# A nanobody against a Thermococcaceae endonuclease

A cysteine sits one residue from the end of the target, an endonuclease from Thermococcaceae, where its last helix finishes. The starting nanobody gathers several side chains around it and reaches across the neighbouring strands to a helix bearing glutamates.

Target sequence: MKVKTLTRELVTLATDLGLEAVPEYRTGDGTRIDVAVLKDGEKLLAIELENSYKWIRQRIVYNIVKASRAGFPELWIVYPFQAPSLGWIEEYAEELDVSISILKPEELKRALACF

Starting nanobody: QVQLQESGGGLVQAGGSLTLSCAVSGLPFKKASMGWFRQAPGKEREFVAAIKGTGPRKYYTDSVKGRFTISRDNAKNTVFLQMNSLKPEDTAVYYCAADRGVPYRFIFAPDEYDYWGQGTQVTVSS

Co-folded model of the target and the binder:
Amino acid sequence: MKVKTLTRELVTLATDLGLEAVPEYRTGDGTRIDVAVLKDGEKLLAIELENSYKWIRQRIVYNIVKASRAGFPELWIVYPFQAPSLGWIEEYAEELDVSISILKPEELKRALACF
Amino acid sequence: QVQLQESGGGLVQAGGSLTLSCAVSGLPFKKASMGWFRQAPGKEREFVAAIKGTGPRKYYTDSVKGRFTISRDNAKNTVFLQMNSLKPEDTAVYYCAADRGVPYRFIFAPDEYDYWGQGTQVTVSS
């Protein structure tokens, strides 16, 4: 997955859709979201580009907490490998009021266009 | 056994409105992501709208944004598509779809959905 290229394409597409995409969005607690999507100051979507299969379930748990604490109601994990089973992690996302999706990189532009 | 049953289709004049319903049984509806797709004659089935089982977000293809509204009633295991300001190009068979109980999967592609209704015809006359 070409993270820099995909990030640039996301920013362009978001602008065309009347959204603001902010790469490397800094949260209030000092963490960073790969791409945050906002509209008129409203936090809509956190996007995390996960380019490694190692520890993917743990990294997803971390990303759920990060999105929740930053006030994002929706989290997309962009992941080029076979999506893992989440099990309890899905229930955990629900408890934190975060709607999670796992996408392949090639699905991302179409998904954002339907956002 | 999972069953999806669409209703509410019909013939309507351009500018009119219709409400489609899809009754769902045999799956844990509250957690299921639900989608509406449509297929016009000679065309491939295309995404119209979806609502996730979790979270408030609703998704729409660009051509229906602002005109169509997807909603769900978890007490009645029913998903709805309110279609306003209908146009002749909205003419199609509309299909309800449900995911296989993996609500975190990407919900815009037909192959993300295992369960399909038989479809209901919507015809918009000019």

Every structure and binding effect described here comes from computation rather than measurement. Numbering is sequential along each chain and follows no antibody scheme. Substitutions are always in the binder, and each design is compared with its parent, the best design so far.

At the start, the binder's Phe47, Tyr59, Tyr60, Lys65 and Phe108 surround the target's Cys114. The binder's CDR2 and CDR3 loops meet the target's strands at Glu74 and from Ile100 to Leu103.

## The loops along the target's strands

What happens with Gly53→Arg/Arg57→Gln/Val102→Ser/Tyr104→Ile?

The design comes out ahead in the prediction and becomes the parent. In CDR2, Arg53 forms salt bridges with the target's Glu90 and Glu94, where glycine made no steady contact. Gln57 stays against the target's Phe115 but gives up arginine's salt bridge to Glu74, which the binder's Lys52 now makes. In CDR3, Ile104 keeps tyrosine's packing on the target's Leu86 and Ile102 but loses its other contacts, including a backbone hydrogen bond. Position 102 has no steady partner either way. The added charge pairing is a plausible source of the gain, though no substitution is tested alone.

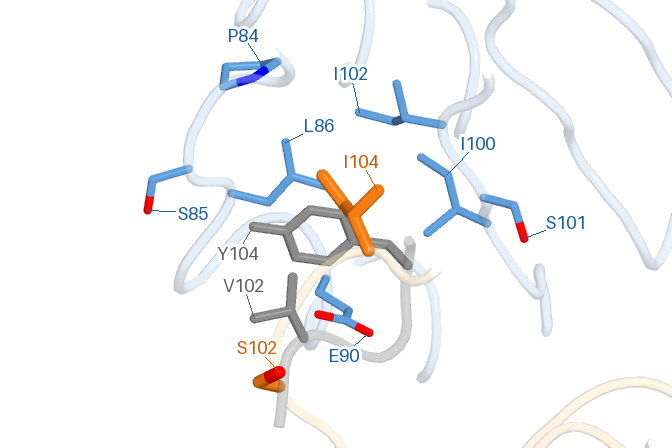
The binder's Tyr104→Ile/Val102→Ser near the target's Leu86, Glu90 and Ile102, with old side chains gray, new ones orange and target residues blue. Throughout, dashed lines are the polar contacts of just the one model drawn; a bond that most other predictions lack is treated as absent in the text.

How does Lys52→Arg/Gln57→Arg/Phe106→Asp fare?

Predicted binding is much weaker, and no reliable pose emerges. In the parent, Lys52 pairs with the target's Glu74 and hydrogen-bonds to Ser99, Ser101 and the backbone of Ile100, while Phe106 in CDR3 rests on the target's Leu103 and Glu107. Aspartate there may both forfeit the packing and repel the glutamate.

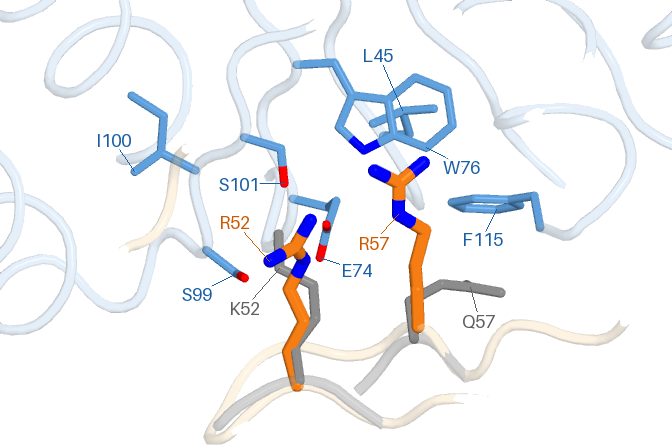
Lys52→Arg/Gln57→Arg, laid onto the parent's pose, near the target's Glu74, Ser99 and Phe115.

What about Lys52→Asn/Tyr59→Leu/Pro103→Tyr?

This design falls far behind in the prediction. Short, neutral Asn52 keeps only the hydrogen bond to the target's Ser101. Leu59 still packs on the target's Cys114 and Phe115 but has no hydroxyl to offer Glu74, and Tyr103 trades proline's contact with Glu90 for Gln82 and Ala83. The binder's Gln57 picks up a bond to Glu74, apparently too little to repair the polar network.

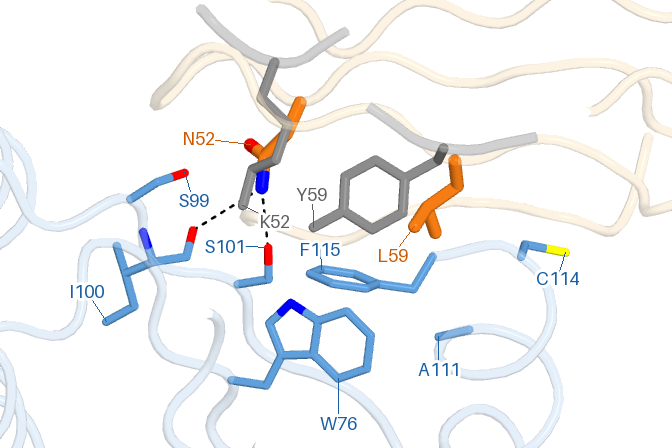
Tyr59→Leu/Lys52→Asn beside the target's Trp76, Ser101, Cys114 and Phe115.

## CDR3 and the target's last helix

Where does Thr54→Val/Ile104→Tyr/Phe108→His lead?

The modelled interaction gets weaker. Val54 preserves threonine's contacts with the target's Glu94 and Ser99, while Tyr104 leaves Leu86 for Ala83. His108, more polar than phenylalanine, keeps the target's Cys114 but loses Ala111. The binder's Lys52 also drops its bonds to Ser99 and Ile100, so the cost may be spread over both loops.

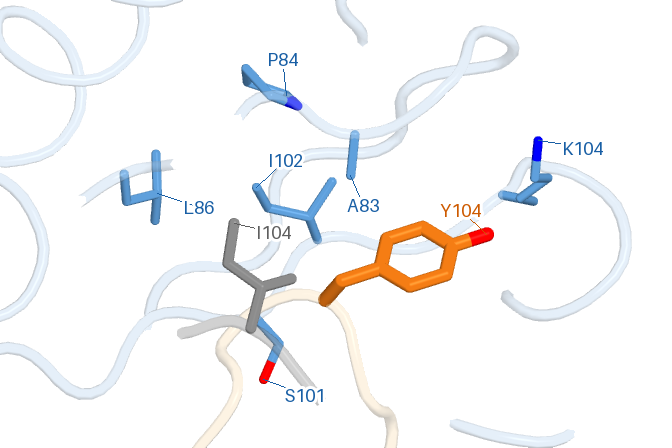
Ile104→Tyr among the target's Ala83, Leu86 and Ile102.

What follows from Lys52→Ser/Thr54→Leu/Phe106→His?

The design is predicted to bind far more weakly, with no trustworthy placement on the target. Serine lacks the reach and charge that Lys52 brings to the target's Glu74. Leucine adds bulk beside Glu94, and histidine offers Leu103 a more polar ring. Any of these could contribute.

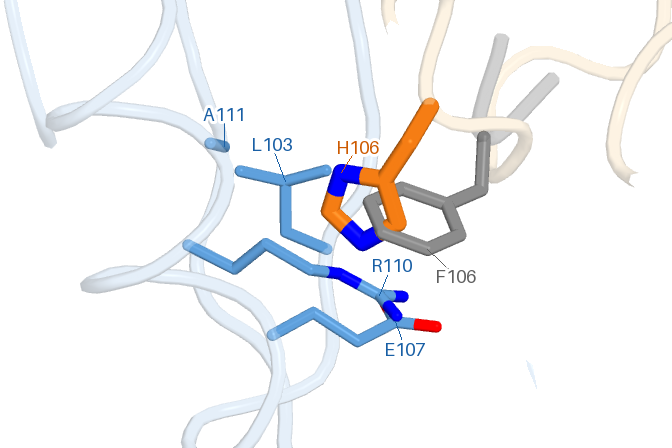
Phe106→His near the target's Leu103, Glu107 and Ala111.

And Lys52→Val/Gln57→Trp/Phe106→Tyr?

These substitutions are expected to hurt badly, and the binder's position is again uncertain. Valine's side chain can make none of Lys52's polar bonds, and tryptophan puts a large ring where Gln57 met the target's Phe115. Tyrosine only adds a hydroxyl to the ring that lay on the target's Leu103.

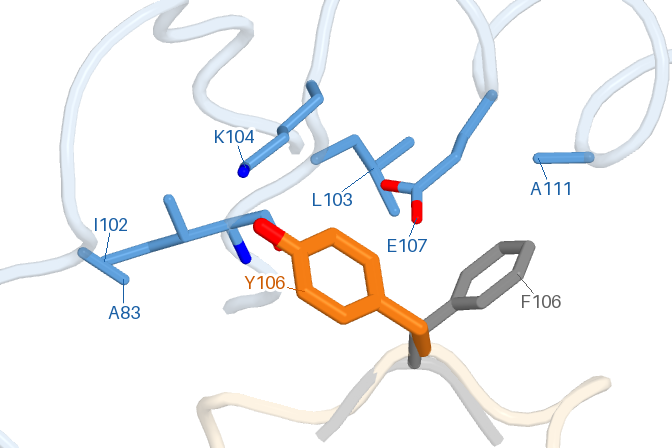
Phe106→Tyr with the target's Leu103, Glu107 and Ala111.

What does Gly101→Ser/Pro103→Tyr/Phe106→Tyr do?

Predicted binding is about unchanged, and the parent stays. The binder's position 101 remains without a steady partner, Tyr103 packs on the target's Leu86 instead of Glu90, and Tyr106 keeps Glu107 while losing Leu103. Both tyrosines are tolerated here, which suggests that the large losses in the earlier designs containing them arose mainly from the accompanying substitutions.

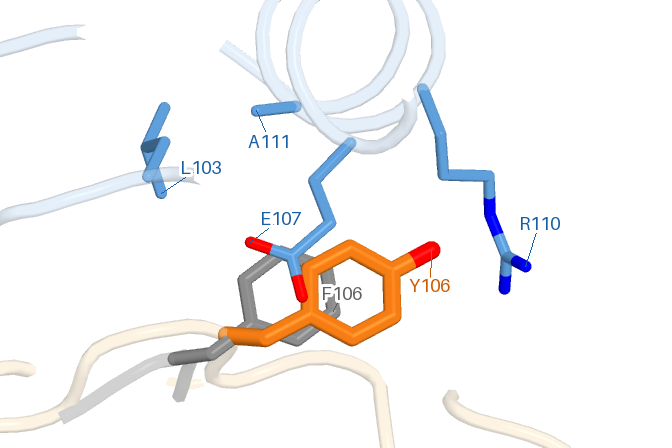
Phe106→Tyr beside the target's Leu103, Glu107 and Arg110.

How does the binder respond to Thr54→Ser/Ser102→Gln/Phe106→Asp/Phe108→Leu?

The modelled interaction gets much weaker, leaving no dependable pose. Ser54 trims a side chain that touched the target's Glu94, Gln102 alters a position without steady contacts, and Leu108 keeps a nonpolar group where phenylalanine met Ala111 and Cys114. Asp106 is a reasonable suspect, since it again brings negative charge toward the target's Glu107.

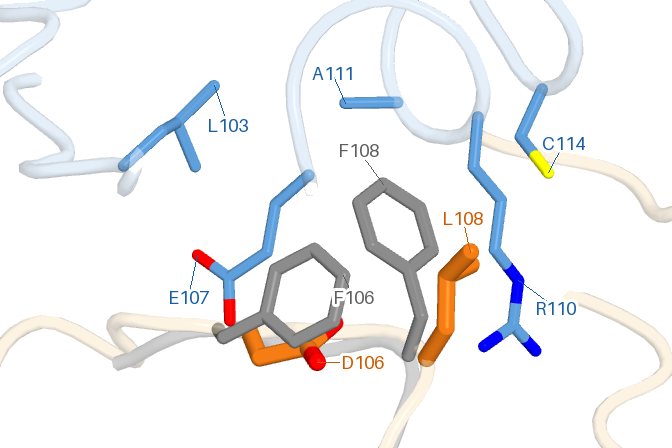
Phe106→Asp/Phe108→Leu, laid onto the parent's pose, by the target's Leu103, Glu107, Ala111 and Cys114.

## The CDR2 turn and the patch around the target's Cys114

What comes of Gly55→Arg/Gly101→Asp/Phe108→Tyr?

The design comes out behind in the prediction. Where glycine only brushed the target's Ser99, Arg55 packs against it and forms a salt bridge with Asp97. Asp101 grazes the target's like-charged Glu90, and Tyr108 retains phenylalanine's contacts. However, the binder's Lys52 and Thr54 lose their bonds to Ser99, and its Pro56 leaves Pro73. The new salt bridge may come at the price of a displaced CDR2.

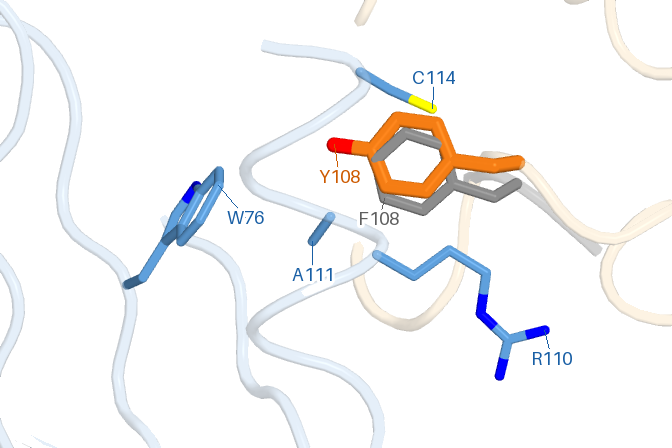
Phe108→Tyr near the target's Trp76, Ala111 and Cys114.

What is the effect of Arg53→Lys/Pro56→Arg/Gln57→Asn/Phe106→Ser?

Predicted binding is weaker. Lys53 keeps the salt bridges to the target's Glu90 and Glu94, so either positive side chain can make them. Arg56 swaps the target's Pro73 for a salt bridge to Asp97, and Asn57 leaves Phe115 to bond with Glu74 and Ser99. Meanwhile the binder's Lys52 loses Glu74, and little Ser106 hardly reaches Leu103 or Glu107. These losses seem to outweigh the new polar contacts.

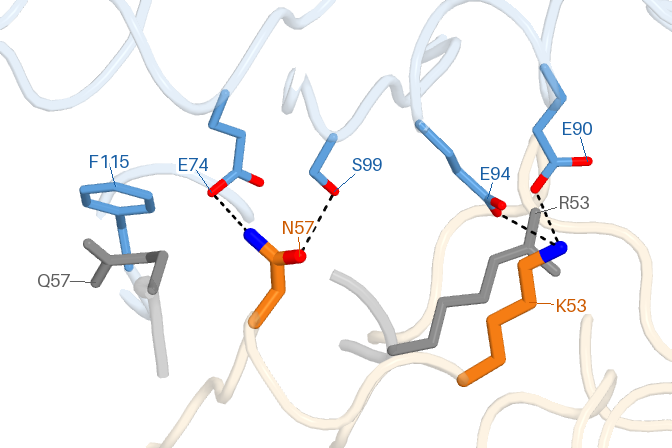
Arg53→Lys/Gln57→Asn with the target's Glu74, Glu90, Glu94 and Phe115.

How does Pro56→Met/Gln57→Ile/Tyr59→Arg turn out?

It is expected to hurt severely, and the prediction settles on no convincing complex. The parent's Pro56 and Gln57 lie on the target's Pro73 and Phe115, while its Tyr59 both bonds to Glu74 and covers Cys114 and Phe115. Arginine probably suits that nonpolar surface poorly, and removing proline may loosen the turn.

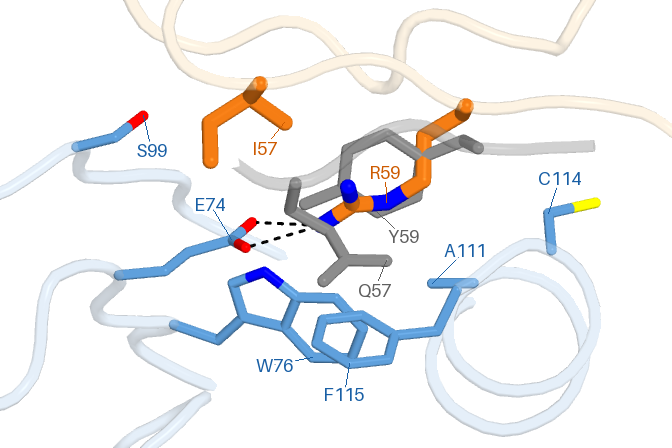
Tyr59→Arg/Gln57→Ile near the target's Glu74, Cys114 and Phe115.

What changes with Gly101→Met/Ser102→Thr/Phe106→Ile/Phe108→Asn?

The design is predicted to bind more weakly. Met101 and Thr102 gain only glancing contact with the target's Glu90. Ile106 loses the target's Leu103, and polar Asn108 exchanges Ala111 for Arg110. Poorer cover of this nonpolar patch may explain the result, along with the binder's Lys52 losing its bonds to Ser99 and Ile100.

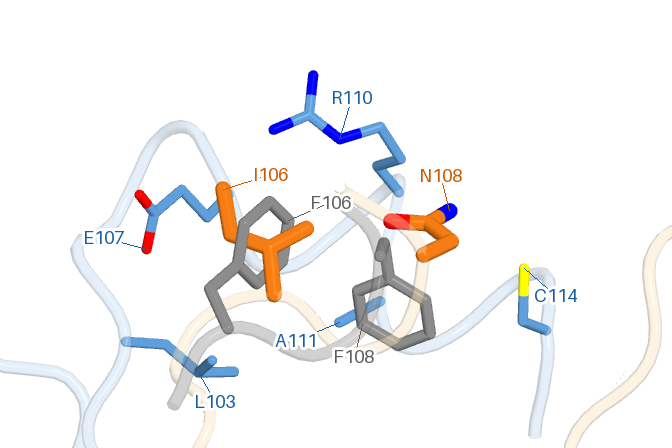
Phe106→Ile/Phe108→Asn against the target's Leu103, Glu107, Arg110 and Ala111.

Where does Lys52→Tyr/Arg53→Asp/Pro56→Met/Gln57→Val leave the design?

It lands far behind in the prediction, without a credible pose. Tyr52 removes the charge that paired with the target's Glu74, and Asp53 reverses the one facing Glu90 and Glu94, probably turning attraction into repulsion. The side chains that rested on the target's Pro73 and Phe115 are replaced too.

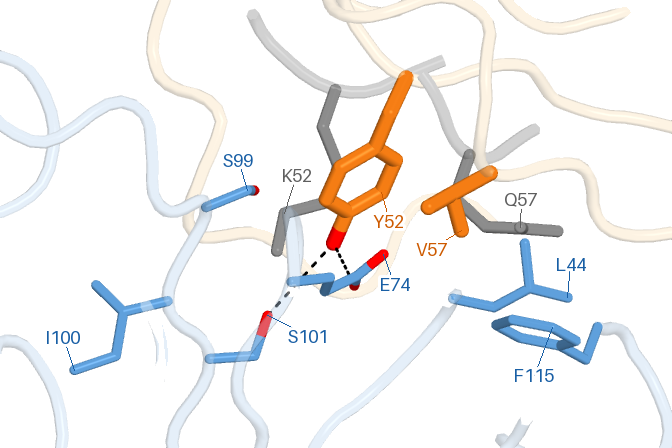
Lys52→Tyr/Gln57→Val near the target's Glu74, Ser99, Ser101 and Phe115.

## The body of CDR3 and its CDR2 neighbours

What does Pro103→Phe/Arg105→Gly/Glu112→Ser bring?

The modelled interaction gets stronger, and this design becomes the parent. Phe103 replaces proline's packing on the target's Glu90 with light touches there and along Ile100 to Ile102. Position 105 only skims the strand before and after, and position 112 has no steady contact. The contacts do not explain the gain, though a change in loop shape or flexibility might.

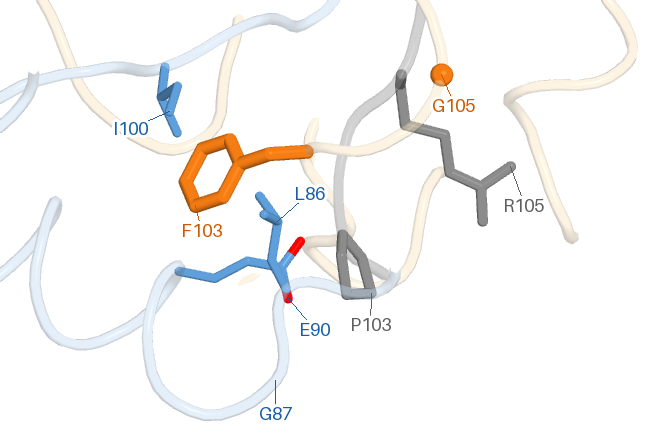
Pro103→Phe/Arg105→Gly near the target's Leu86, Glu90 and Ile100.

How does Arg53→Ile/Pro56→Gln/Phe103→Ile compare?

Predicted binding is far weaker. Ile53 cannot make arginine's salt bridge to the target's Glu94, Gln56 scarcely meets Pro73, and the binder's Thr54 loses Glu94 and its backbone bond to Ser99. Ile103 makes the same faint contacts as phenylalanine, so the damage more likely lies in CDR2.

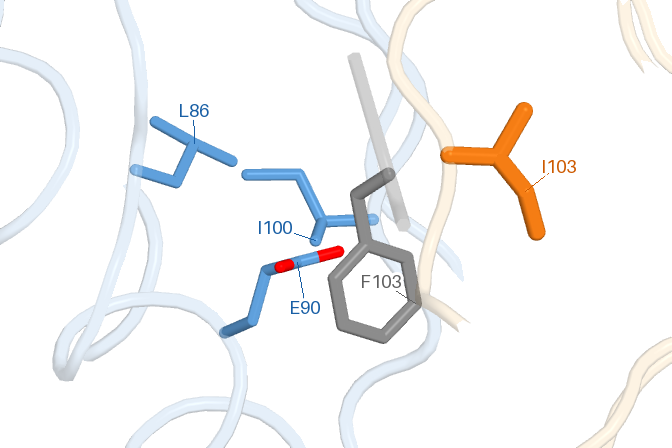
Phe103→Ile beside the target's Leu86, Glu90 and Ile100.

What results from Arg100→Ser/Phe106→Met/Phe108→Leu?

The design is predicted to bind more tightly and takes over as the parent. The binder's position 100 has no steady contact either way. Met106 keeps the target's Leu103 and Ala111 and adds Glu107, while Leu108 keeps Ala111 and Cys114 and adds Arg110. The binder's Tyr59 also gains a hydrogen bond to Trp76. Flexible nonpolar chains may fit this helix better than rings do, and Leu108 now looks an unlikely cause of the earlier loss alongside Asp106.

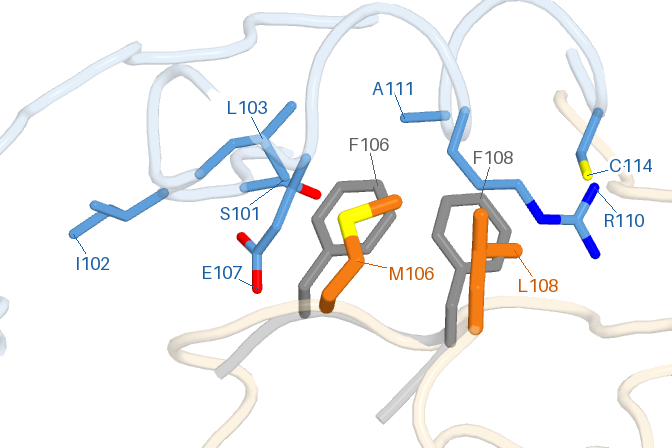
Phe106→Met/Phe108→Leu against the target's Leu103, Glu107, Arg110, Ala111 and Cys114.

What happens with Lys52→Arg/Asp99→Thr/Leu108→Ile?

The design falls behind in the prediction. Arg52 retains most of lysine's bonds but merely packs on the target's Ser99. Ile108 matches leucine's contacts, and the binder's position 99 has no steady partner. Elsewhere, the binder's Thr54 and Tyr59 lose hydrogen bonds to Ser99 and Trp76, and its Met106 leaves Glu107. Arginine's broader tip may disturb a network that lysine fits.

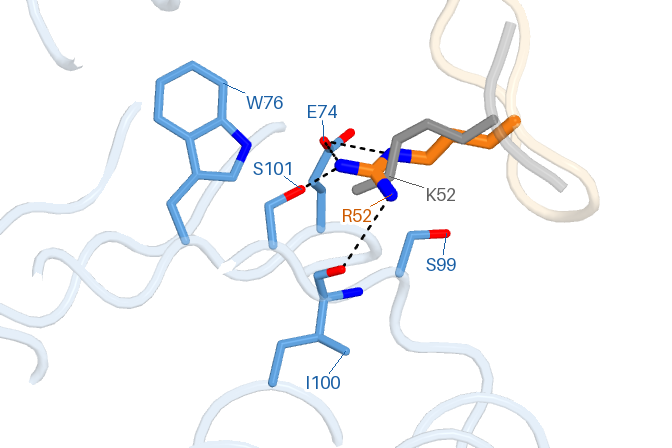
Lys52→Arg among the target's Glu74, Ser99, Ile100 and Ser101.

And what of Lys52→Asp/Gly55→Arg/Phe103→Trp/Leu108→Phe?

The modelled interaction gets far weaker, and the pose is unresolved. Asp52 would set a negative charge against the target's Glu74 in place of a salt bridge, the most evident liability. The other substitutions add bulk near the target's Ser99, Glu90 and Cys114.

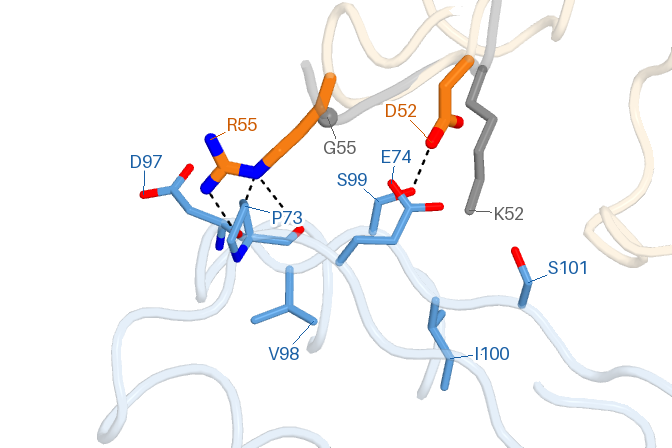
Lys52→Asp/Gly55→Arg near the target's Glu74, Asp97 and Ser99.

## What this target wants from a binder

The best design carries Gly53→Arg/Arg57→Gln/Arg100→Ser/Val102→Ser/Pro103→Phe/Tyr104→Ile/Arg105→Gly/Phe106→Met/Phe108→Leu/Glu112→Ser. Its predicted binding is much stronger than the starting nanobody's, with moderate confidence in the modelled interface.

Final nanobody: QVQLQESGGGLVQAGGSLTLSCAVSGLPFKKASMGWFRQAPGKEREFVAAIKRTGPQKYYTDSVKGRFTISRDNAKNTVFLQMNSLKPEDTAVYYCAADSGSFIGMILAPDSYDYWGQGTQVTVSS

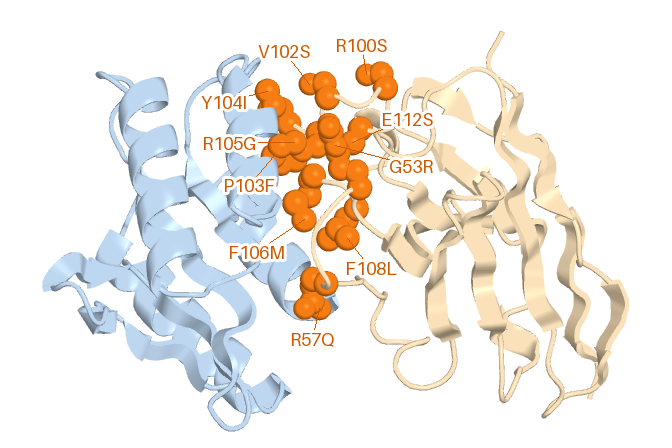
The final complex, with the target pale blue, the binder pale orange and side chains that differ from the start as orange spheres.

Because substitutions always come in groups, the preferences at single positions are inferences. In CDR2, the predictions favor Lys52 between the target's Glu74 and its Ser99 to Ser101 strand, and a positive side chain at 53 facing Glu90 and Glu94. They favor keeping the compact Thr54, Gly55 and Pro56 turn, with Gln57 on the target's Phe115 and Tyr59 supplying both a ring and a hydroxyl. The framework's Phe47, Tyr60 and Lys65, never varied, continue to hold the target's Cys114.

In CDR3, the predictions favor nonpolar side chains: Ile104 on the target's Leu86 and Ile102, Met106 on Leu103 and Ala111, and Leu108 on Ala111 and Cys114. They disfavor replacing the binder's Lys52, placing acids at 52, 53 or 106 opposite the target's glutamates, putting small polar residues at 106 or 108, and reaching for the target's Asp97 at the expense of CDR2's existing bonds.